The site on this Bacillaceae YokU family protein mixes aromatic and aliphatic side chains with many carboxylates, spread over strands, loops and a helical stretch. An antibody Fv has to cover the greasy parts without stripping water from charged groups that it cannot pair.

Target sequence: MQCKWCNSVNAFDSLEPAYWELPDGTRAVEMKDVPSIKCPDCDMVYIEEDMIEKIETHLMLINTKNLGATFTFKEFMDQPTLLKKNYFALNENS

Starting Fv: VH: EVQLVESGGGLVQPGGSLRLSCAASGYTFTKYVMNWVRQAPGKGLEWVGWIIPSSGKATYAADFKRRFTFSLDTSKSTAYLQMNSLRAEDTAVYYCAKFHGLELNPYYYMDVWGQGTLVTVSS VL: DIQMTQSPSSLSASVGDRVTITCSASQDIGKSLNWYQQKPGKAPKVLIYFADRLQSGVPSRFSGSGSGTDFTLTISSLQPEDFATYYCQQDDKLPLTFGQGTKVEIK

Here is the predicted structure of the unmutated complex.
Amino acid sequence: MQCKWCNSVNAFDSLEPAYWELPDGTRAVEMKDVPSIKCPDCDMVYIEEDMIEKIETHLMLINTKNLGATFTFKEFMDQPTLLKKNYFALNENS
Amino acid sequence: EVQLVESGGGLVQPGGSLRLSCAASGYTFTKYVMNWVRQAPGKGLEWVGWIIPSSGKATYAADFKRRFTFSLDTSKSTAYLQMNSLRAEDTAVYYCAKFHGLELNPYYYMDVWGQGTLVTVSS
Amino acid sequence: DIQMTQSPSSLSASVGDRVTITCSASQDIGKSLNWYQQKPGKAPKVLIYFADRLQSGVPSRFSGSGSGTDFTLTISSLQPEDFATYYCQQDDKLPLTFGQGTKVEIK
Repeated sequence: MQCKWCNSVNAFDSLEPAYWELPDGTRAVEMKDVPSIKCPDCDMVYIEEDMIEKIETHLMLINTKNLGATFTFKEFMDQPTLLKKNYFALNENS
Repeated sequence: EVQLVESGGGLVQPGGSLRLSCAASGYTFTKYVMNWVRQAPGKGLEWVGWIIPSSGKATYAADFKRRFTFSLDTSKSTAYLQMNSLRAEDTAVYYCAKFHGLELNPYYYMDVWGQGTLVTVSS
Repeated sequence: DIQMTQSPSSLSASVGDRVTITCSASQDIGKSLNWYQQKPGKAPKVLIYFADRLQSGVPSRFSGSGSGTDFTLTISSLQPEDFATYYCQQDDKLPLTFGQGTKVEIK
């Protein structure tokens, strides 16, 4: 596939660790096995923007207190999403 | 404390050469992309290119790739910019700037900049 | 290359004013846009990344918005220390490119 940075056609799908700041600014987490693109020609690794938005949207929809400092993308996506009702209940537990 | 310190700027004749240094401290040098950015007097910022310290691979903006060469000394945590065939329009303050974050992160911005070093190309 | 165009090129404002600076990209860059502040004689300093994320340590009076081709930096209540030049910069594709800058002067 084509690398966004150098336009090489040799970029490929990869699973990579990434660091993510939580939306509340309180801490950073390490997310393992994030779907990413790796380019062997420029050595850059990156996450596509639609995946970044997917991860950030999911961060807003889950209870981040259930996550440790390090977890996999699968564990992250398997977290139950908050309904509007559950969101208000979360505030009572802080 | 993360710091970048440029040096090696000065006055040089057209057609001359100059090597700039960027000494890095306070972080793991080989884990972050190093950028070079310049600013002509009274003008805006211009990306010159970057170098990936772990591999030594460099990428240049098109206007520079024949005259400018990036290199590293990882034992000194130092990046270099070799400028050849200098022209009056290369007169600028030259900055080094590191990308934020280790290896893969979702955001690509230059979070730490050096103070800059002035290169003046004049007869 | 992706051209970044800022507006206005300069402005004068009073302490306490709301200041708005715009940046337009020559093609869709999603949210791959950063904002830098540069004071006279100093290196640039990042304020906003990914269009609307505030860098740690930057005052909350700074905010960013936009996606695609049109972006905005807002200072909700201008302070004396905000007199500077502001640059947008795209990181969607190489080469990395900056807007021409917007100089903010105090009346």

All structures and binding outcomes here come from computation, and none has been measured. Numbering runs sequentially along each chain, not by an antibody scheme. Binder residues are labelled heavy or light, and the rest belong to the target. Each variant is built on, and compared with, the best design so far, called the incumbent.

## Variant 1

Heavy L102S and Y108G, both in CDR-H3, come with light K31T. Heavy Leu102 has no steady contact, heavy Tyr108 lies against the target's Trp5 and Tyr46 and hydrogen-bonds to the Val45 backbone, and the light Lys31 backbone bonds to Glu49. The expectation is that this set weakens binding, so the starting design stays. The variant cannot be placed reliably on the target. Losing the aromatic ring is a plausible cause, though it is not tested alone.

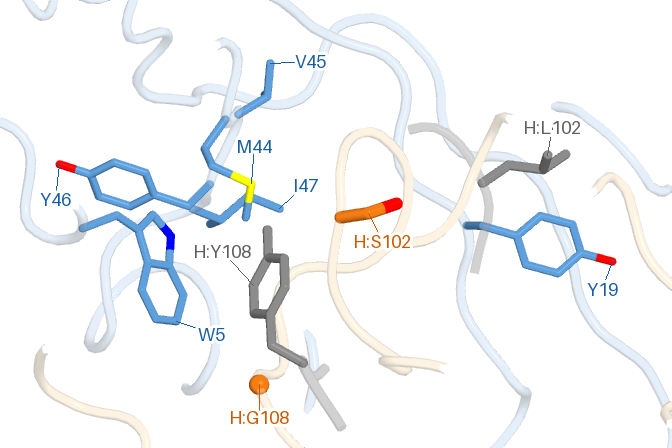
Heavy Y108G and L102S near target Trp5, Tyr19 and Tyr46, with old side chains gray, new ones orange and target residues blue. These views use one predicted model apiece and draw its polar contacts as dashes; only those that persist from model to model count as bonds in the text.

## Variant 2

Heavy I52N replaces a CDR-H2 residue resting on Asp43 and Met44, and heavy L104I a CDR-H3 residue resting on Ala18. Predicted binding is stronger, and this becomes the incumbent. Heavy Ile104 meets Pro17 and Tyr19 and forms a backbone-to-backbone hydrogen bond with Tyr19. Heavy Asn52 only grazes the target, while heavy Ser55 settles against Asp43. A β-branched residue may suit pairing with a strand, but either replacement could be responsible.

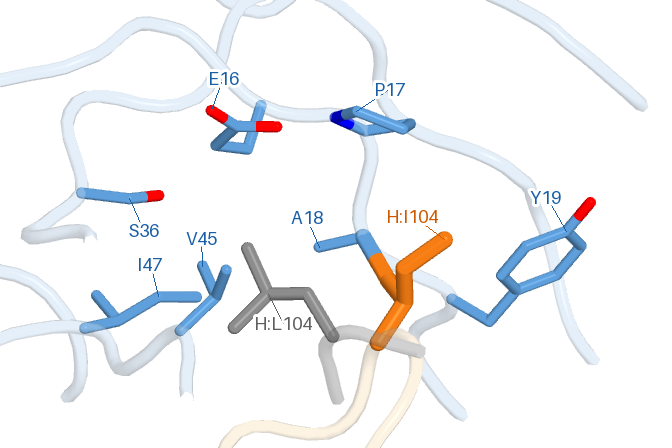
Heavy L104I beside target Pro17, Ala18 and Tyr19.

## Variant 3

Heavy Y108F removes the hydroxyl from the ring that contacts Trp5, Tyr46 and the Val45 backbone. Modelled recognition of the target is better, and the replacement is kept. Heavy Phe108 retains both aromatic contacts without the hydrogen bond. The ring appears to be what matters, and the hydroxyl may not repay the cost of shedding its water.

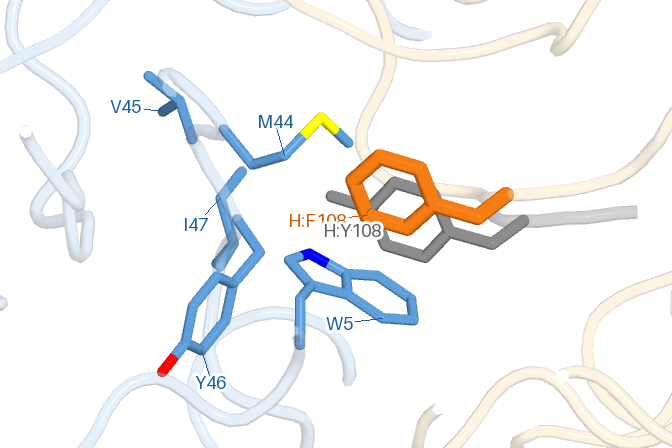
Heavy Y108F among target Trp5, Met44, Val45 and Tyr46.

## Variant 4

Heavy F108K comes with light I29L and D91L. Heavy Phe108 sits on Trp5 and Tyr46, light Ile29 brushes Glu49, and the light Asp91 backbone bonds to Lys4. Together they are expected to weaken binding greatly. Heavy Lys108 hardly reaches the target, light Leu29 still brushes Glu49, and light Leu91 leans on Trp5. Heavy-chain contacts with Asp43 and Met44 are also lost. A charge probably fits this hydrophobic patch badly, although the other replacements may contribute.

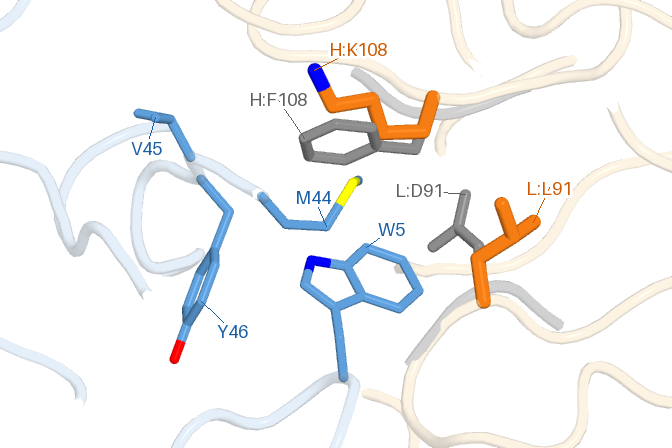
Heavy F108K and light D91L near target Trp5, Met44 and Tyr46.

## Variant 5

This variant combines heavy L102D with light R53S and L94F. Heavy Leu102 makes no lasting contact, light Arg53 forms a salt bridge with Glu56, and light Leu94 touches Trp5. Computed binding is much weaker than the incumbent's. Heavy Asp102 and light Ser53 engage nothing, while light Phe94 keeps Trp5 and adds a backbone bond to Lys4. New packing elsewhere may not offset losing the salt bridge and a bond that heavy Asn52 makes to the Asp43 backbone in the incumbent.

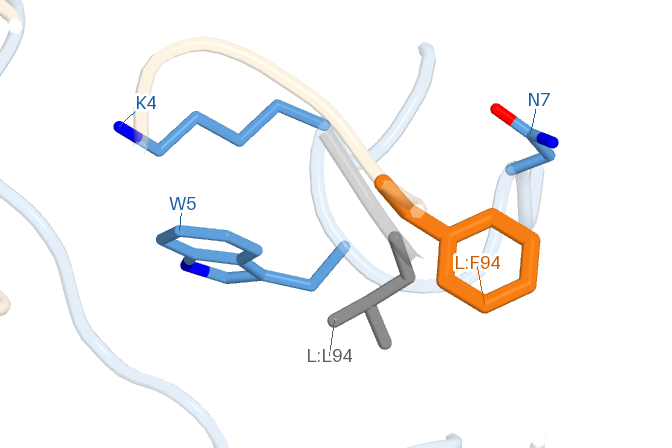
Light L94F beside target Lys4, Trp5 and Asn7.

## Variant 6

Heavy N52D and P106F join light L94F. Heavy Asn52 bonds to the Asp43 backbone, heavy Pro106 nestles against the target's Trp20 and Ile52, and light Leu94 touches Trp5. Predicted recognition is far poorer, and no dependable pose emerges. Aspartate would bring negative charge next to Asp43, and phenylalanine could crowd the proline's niche, but the effects cannot be separated.

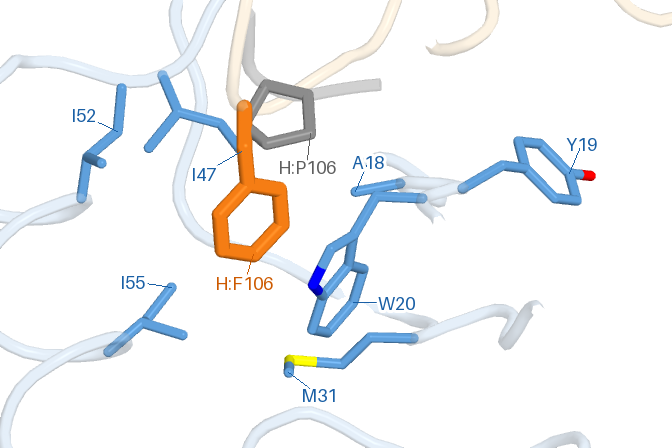
Heavy P106F near target Trp20, Ile47 and Ile52.

## Variant 7

Heavy H100A shortens a CDR-H3 residue with no steady target contact. The prediction is that binding stays about the same, and the incumbent stands. Alanine makes no contact either, suggesting that this side chain contributes little.

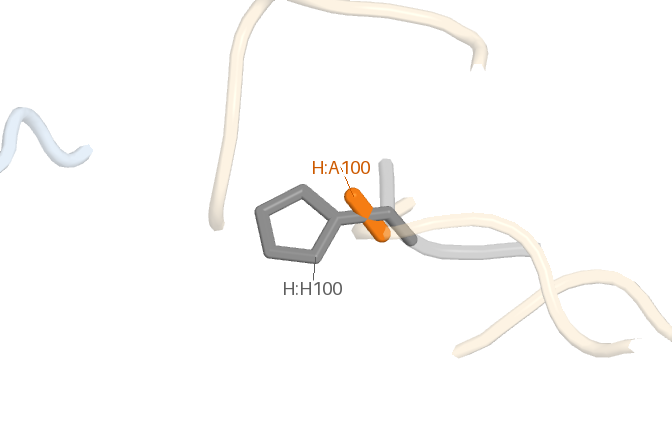
Heavy H100A, with no target residue close enough to draw.

## Variant 8

Heavy K31S and Y107H come with light S32L. Heavy Lys31 stays clear of the target, heavy Tyr107 lies on the target's Ile52 and Glu56 and hydrogen-bonds to the latter, and light Ser32 grazes Lys4 and Glu49. Modelled binding is stronger, and all three are carried forward. Heavy His107 keeps the Glu56 bond, light Leu32 rests against Glu49, and heavy Ser31 remains free. Light Arg53 now bridges to Glu53 as well. A closer fit along the acidic helix is a likely reason.

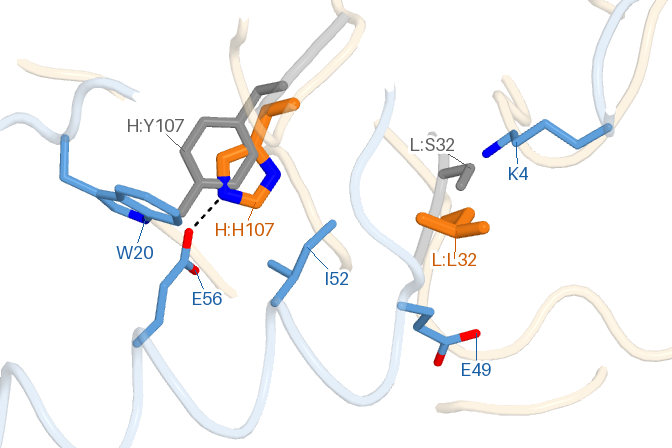
Heavy Y107H and light S32L near target Glu49, Ile52 and Glu56.

## Variant 9

Heavy W50H shrinks the ring covering Trp5 and Met44, and light D92N neutralizes a residue that skims Lys4 and Trp5. Computed recognition is poorer. Heavy His50 reaches only Met44, and light Asn92 just brushes Lys4. Heavy Asn52 and Lys57 lose their bonds to the Asp43 and Pro40 backbones. The large indole may both cover Trp5 and hold CDR-H2 in position.

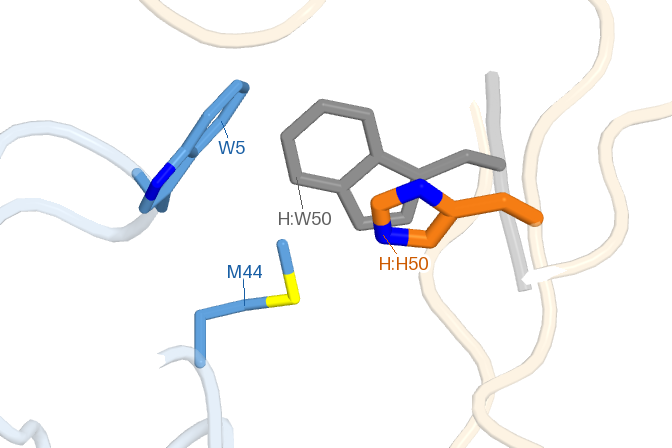
Heavy W50H beside target Trp5 and Met44.

## Variant 10

Heavy H100P replaces a histidine that only grazes Glu21 in the current incumbent. It is expected to leave binding roughly unchanged and is not adopted. The proline has no steady contact. Heavy Ile104 loses its Tyr19 backbone bond and heavy Pro106 its contact with the target's Ile52, so the contacts do not explain the even result.

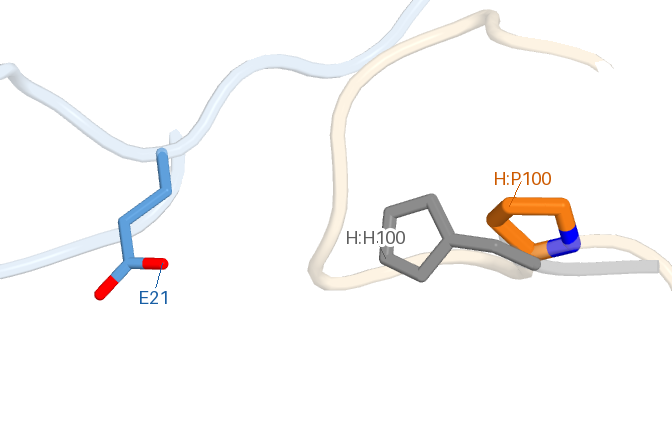
Heavy H100P near target Glu21.

## Variant 11

Heavy S55T comes with light R53N and K93F. Heavy Ser55 touches and hydrogen-bonds to Asp43, light Arg53 pairs with Glu53 and Glu56, and light Lys93 skims Lys4 and Trp5. Predicted binding falls below the incumbent's. Heavy Thr55 and Asn52 no longer bond to Asp43, light Asn53 offers only a neutral hydrogen bond to Glu56, and light Phe93 lies against Lys4. Poorer pairing at both acidic patches probably outweighs the added packing.

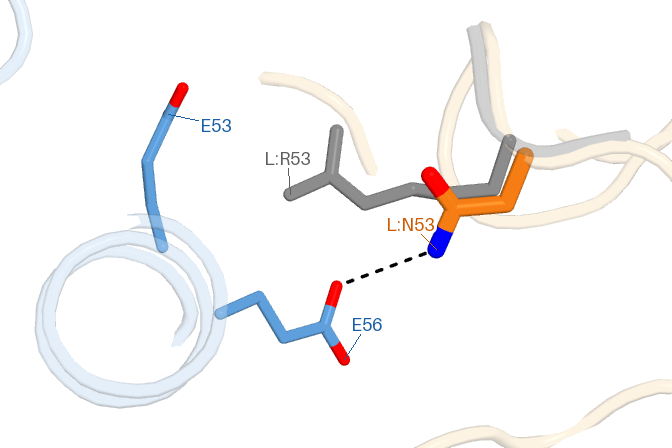
Light R53N facing target Glu53 and Glu56.

## Variant 12

Heavy H107Y and light L32S restore starting residues, alongside light D91T. Heavy His107 bonds to Glu56, light Leu32 rests on Glu49, and the light Asp91 backbone bonds to Lys4. Modelled recognition is poorer. Heavy Tyr107 bonds to Trp20 and Glu56, and light Thr91 keeps the Lys4 bond. However, light Ser32 scarcely reaches Glu49 and light Arg53 loses Glu53, which suggests a looser hold on the helix.

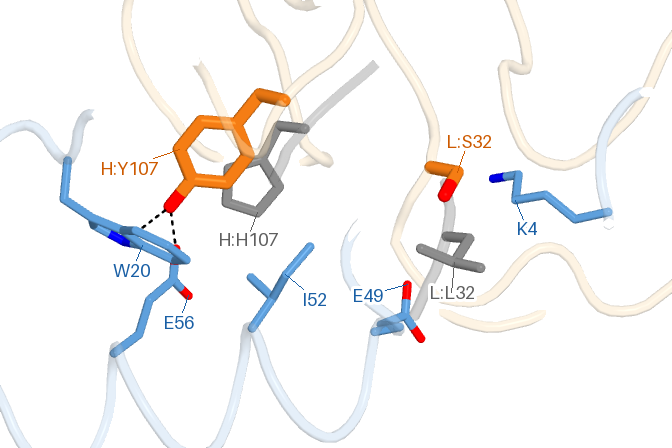
Heavy H107Y and light L32S near target Trp20, Glu49 and Glu56.

## Variant 13

Heavy Y32D, H100A and L102G are made together. Heavy Tyr32, in CDR-H1, has no steady contact, heavy His100 grazes Glu21, and heavy Leu102 now leans on Tyr19. The set is expected to strengthen binding and becomes the incumbent. None of the new residues holds a contact, but heavy Ile104 gains packing against Tyr19. A trimmed, more flexible loop might seat that residue better. Heavy H100A alone made little difference earlier, but the source of the gain remains unresolved.

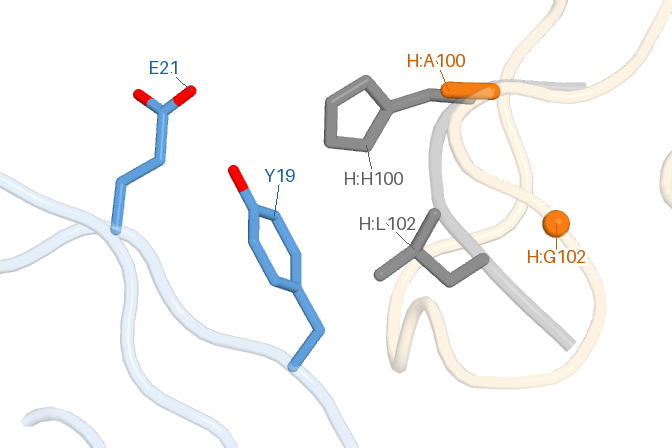
Heavy L102G and H100A near target Tyr19 and Glu21.

## Variant 14

Heavy S54R, at a position without steady contact, accompanies heavy H107Y and light L32S, which replace partners of Glu56 and Glu49 respectively. Computed binding is weaker than the incumbent's. Heavy Arg54 finds no partner, while heavy Tyr107 contacts the target's Trp20, Ile52 and Glu56. As in variant 12, the hold on Glu49 slackens and light Arg53 loses Glu53. The repeat points to the histidine and leucine as the better pair, without separating them.

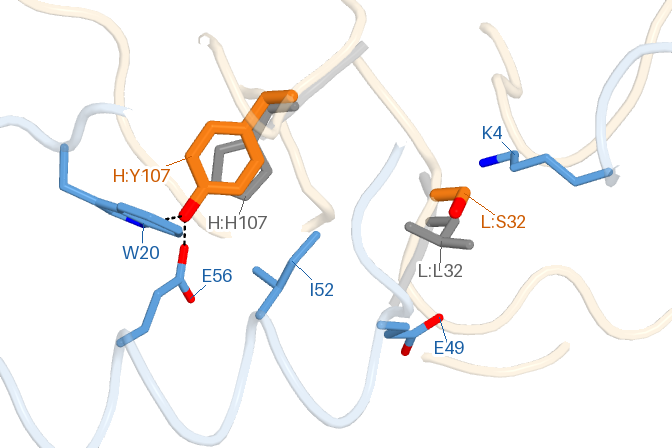
Heavy H107Y and light L32S among target Trp20, Glu49, Ile52 and Glu56.

## Variant 15

Heavy P106E comes with light L32I and L94D. Heavy Pro106 contacts the target's Trp20 and Ile52, light Leu32 contacts Glu49, and light Leu94 contacts Trp5. Predicted recognition is far poorer, with no trustworthy pose. Putting carboxylates at two hydrophobic contacts, on an already acidic surface, probably costs both desolvation and repulsion.

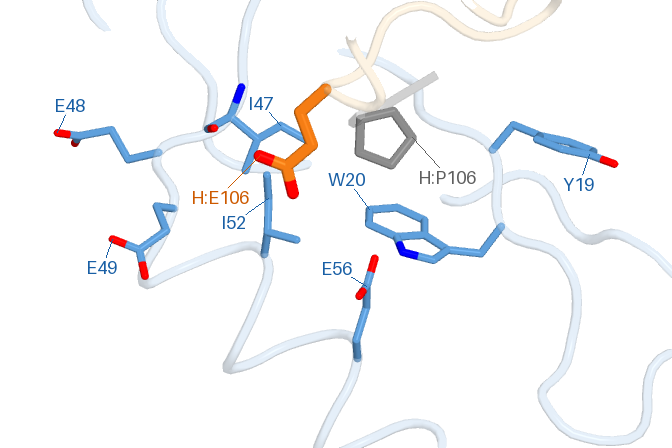
Heavy P106E, laid onto the earlier design's pose, near target Trp20, Glu49, Ile52 and Glu56.

## Variant 16

Heavy H107S alone replaces the histidine that hydrogen-bonds to Glu56. It is expected to weaken binding sharply. Serine makes no steady contact, heavy Ile104 shifts from Tyr19 toward Val45 and Ile47, and light Arg53 loses Glu53. Both histidine and tyrosine reach Glu56, so serine is probably too short to anchor the loop there.

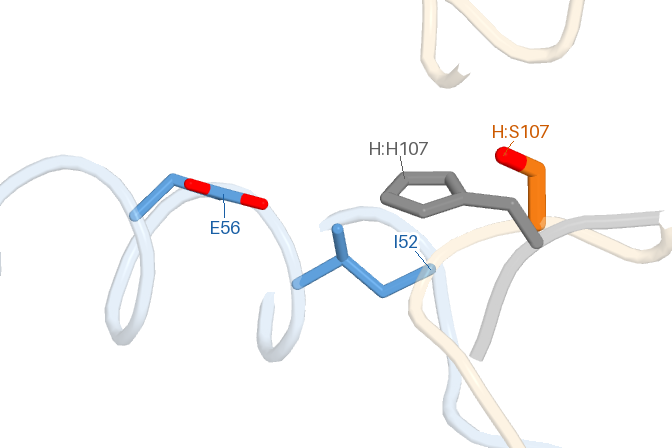
Heavy H107S near target Ile52 and Glu56.

## Variant 17

Light L94R changes the CDR-L3 residue resting on Trp5. Modelled binding is weaker than the incumbent's. The arginine still touches Trp5 and gains bonds to the Lys4 and Trp5 backbones, while heavy Asn52 loses its Asp43 bond. The contacts give no clear explanation, though a positive charge near Lys4 may be costly.

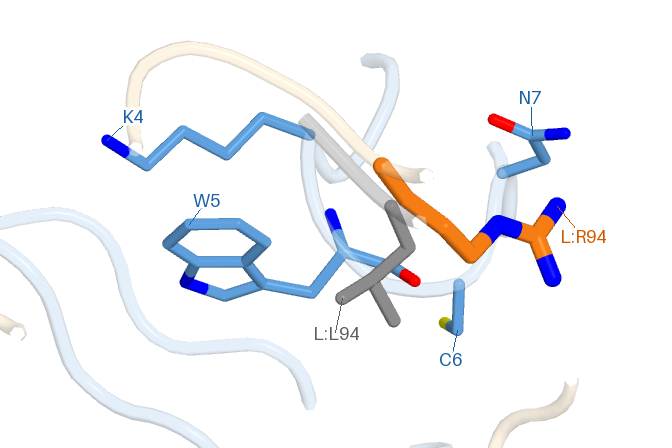
Light L94R beside target Lys4, Trp5 and Asn7.

## Variant 18

Heavy V33R, W50R and P106T are combined. Heavy Val33 touches Met44, heavy Trp50 covers Trp5 and Met44, and heavy Pro106 meets the target's Trp20 and Ile52. Computed recognition is far poorer, and the complex has no reliable arrangement. Two arginines probably suit the Met44 patch badly despite the nearby acids, and losing the proline may also reshape CDR-H3.

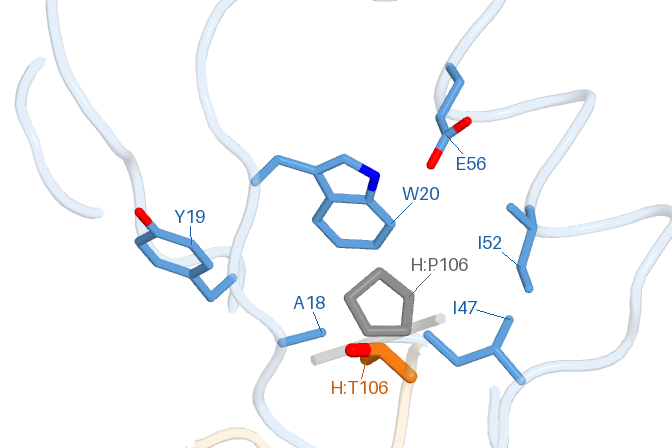
Heavy P106T, laid onto the earlier design's pose, near target Trp20, Ile47 and Ile52.

## The resulting design

The best design is variant 13, which carries heavy K31S, Y32D, I52N, H100A, L102G, L104I, Y107H and Y108F, plus light S32L. Its predicted binding is far better than the start's, and its interface is modelled with confidence.

Final Fv: VH: EVQLVESGGGLVQPGGSLRLSCAASGYTFTSDVMNWVRQAPGKGLEWVGWINPSSGKATYAADFKRRFTFSLDTSKSTAYLQMNSLRAEDTAVYYCAKFAGGEINPHFYMDVWGQGTLVTVSS VL: DIQMTQSPSSLSASVGDRVTITCSASQDIGKLLNWYQQKPGKAPKVLIYFADRLQSGVPSRFSGSGSGTDFTLTISSLQPEDFATYYCQQDDKLPLTFGQGTKVEIK

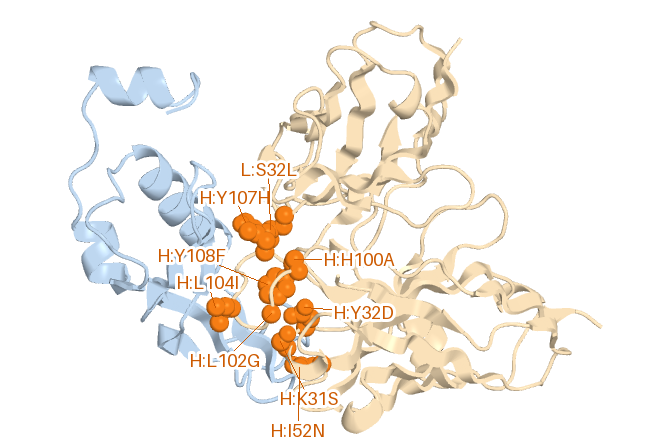
The whole final complex, with the target pale blue, the binder pale orange and side chains that differ from the start as orange spheres.

## What the target wants

The predictions favor a hydrophobic cover over the target's Trp5, Met44 and Tyr46, supplied by heavy Val33, Trp50 and Phe108 and light Leu94. Phenylalanine does better than tyrosine at heavy 108. Heavy Ile104 lies along the Tyr19 strand, and compact heavy Pro106 fits against the target's Trp20 and Ile52, although the proline is never changed alone.

On the acidic helix, the favored arrangement has a donor long enough to reach Glu56, as heavy His107 is, and a cation, light Arg53, pairing with Glu53 and Glu56. Light Leu32 and Phe50 add packing against Glu49. Around Asp43, heavy Asn52, Ser55 and Lys57 provide hydrogen bonds and a salt bridge. Heavy 100 tolerates alanine or proline.

The predictions argue against charges at the hydrophobic contacts, glycine at heavy 108, serine at heavy 107 and removing the charge at light 53, though most of these are seen only in combination. Extra hydrogen bonds do not by themselves improve predicted binding, and appear less useful than keeping the hydrophobic patches covered and the acids paired.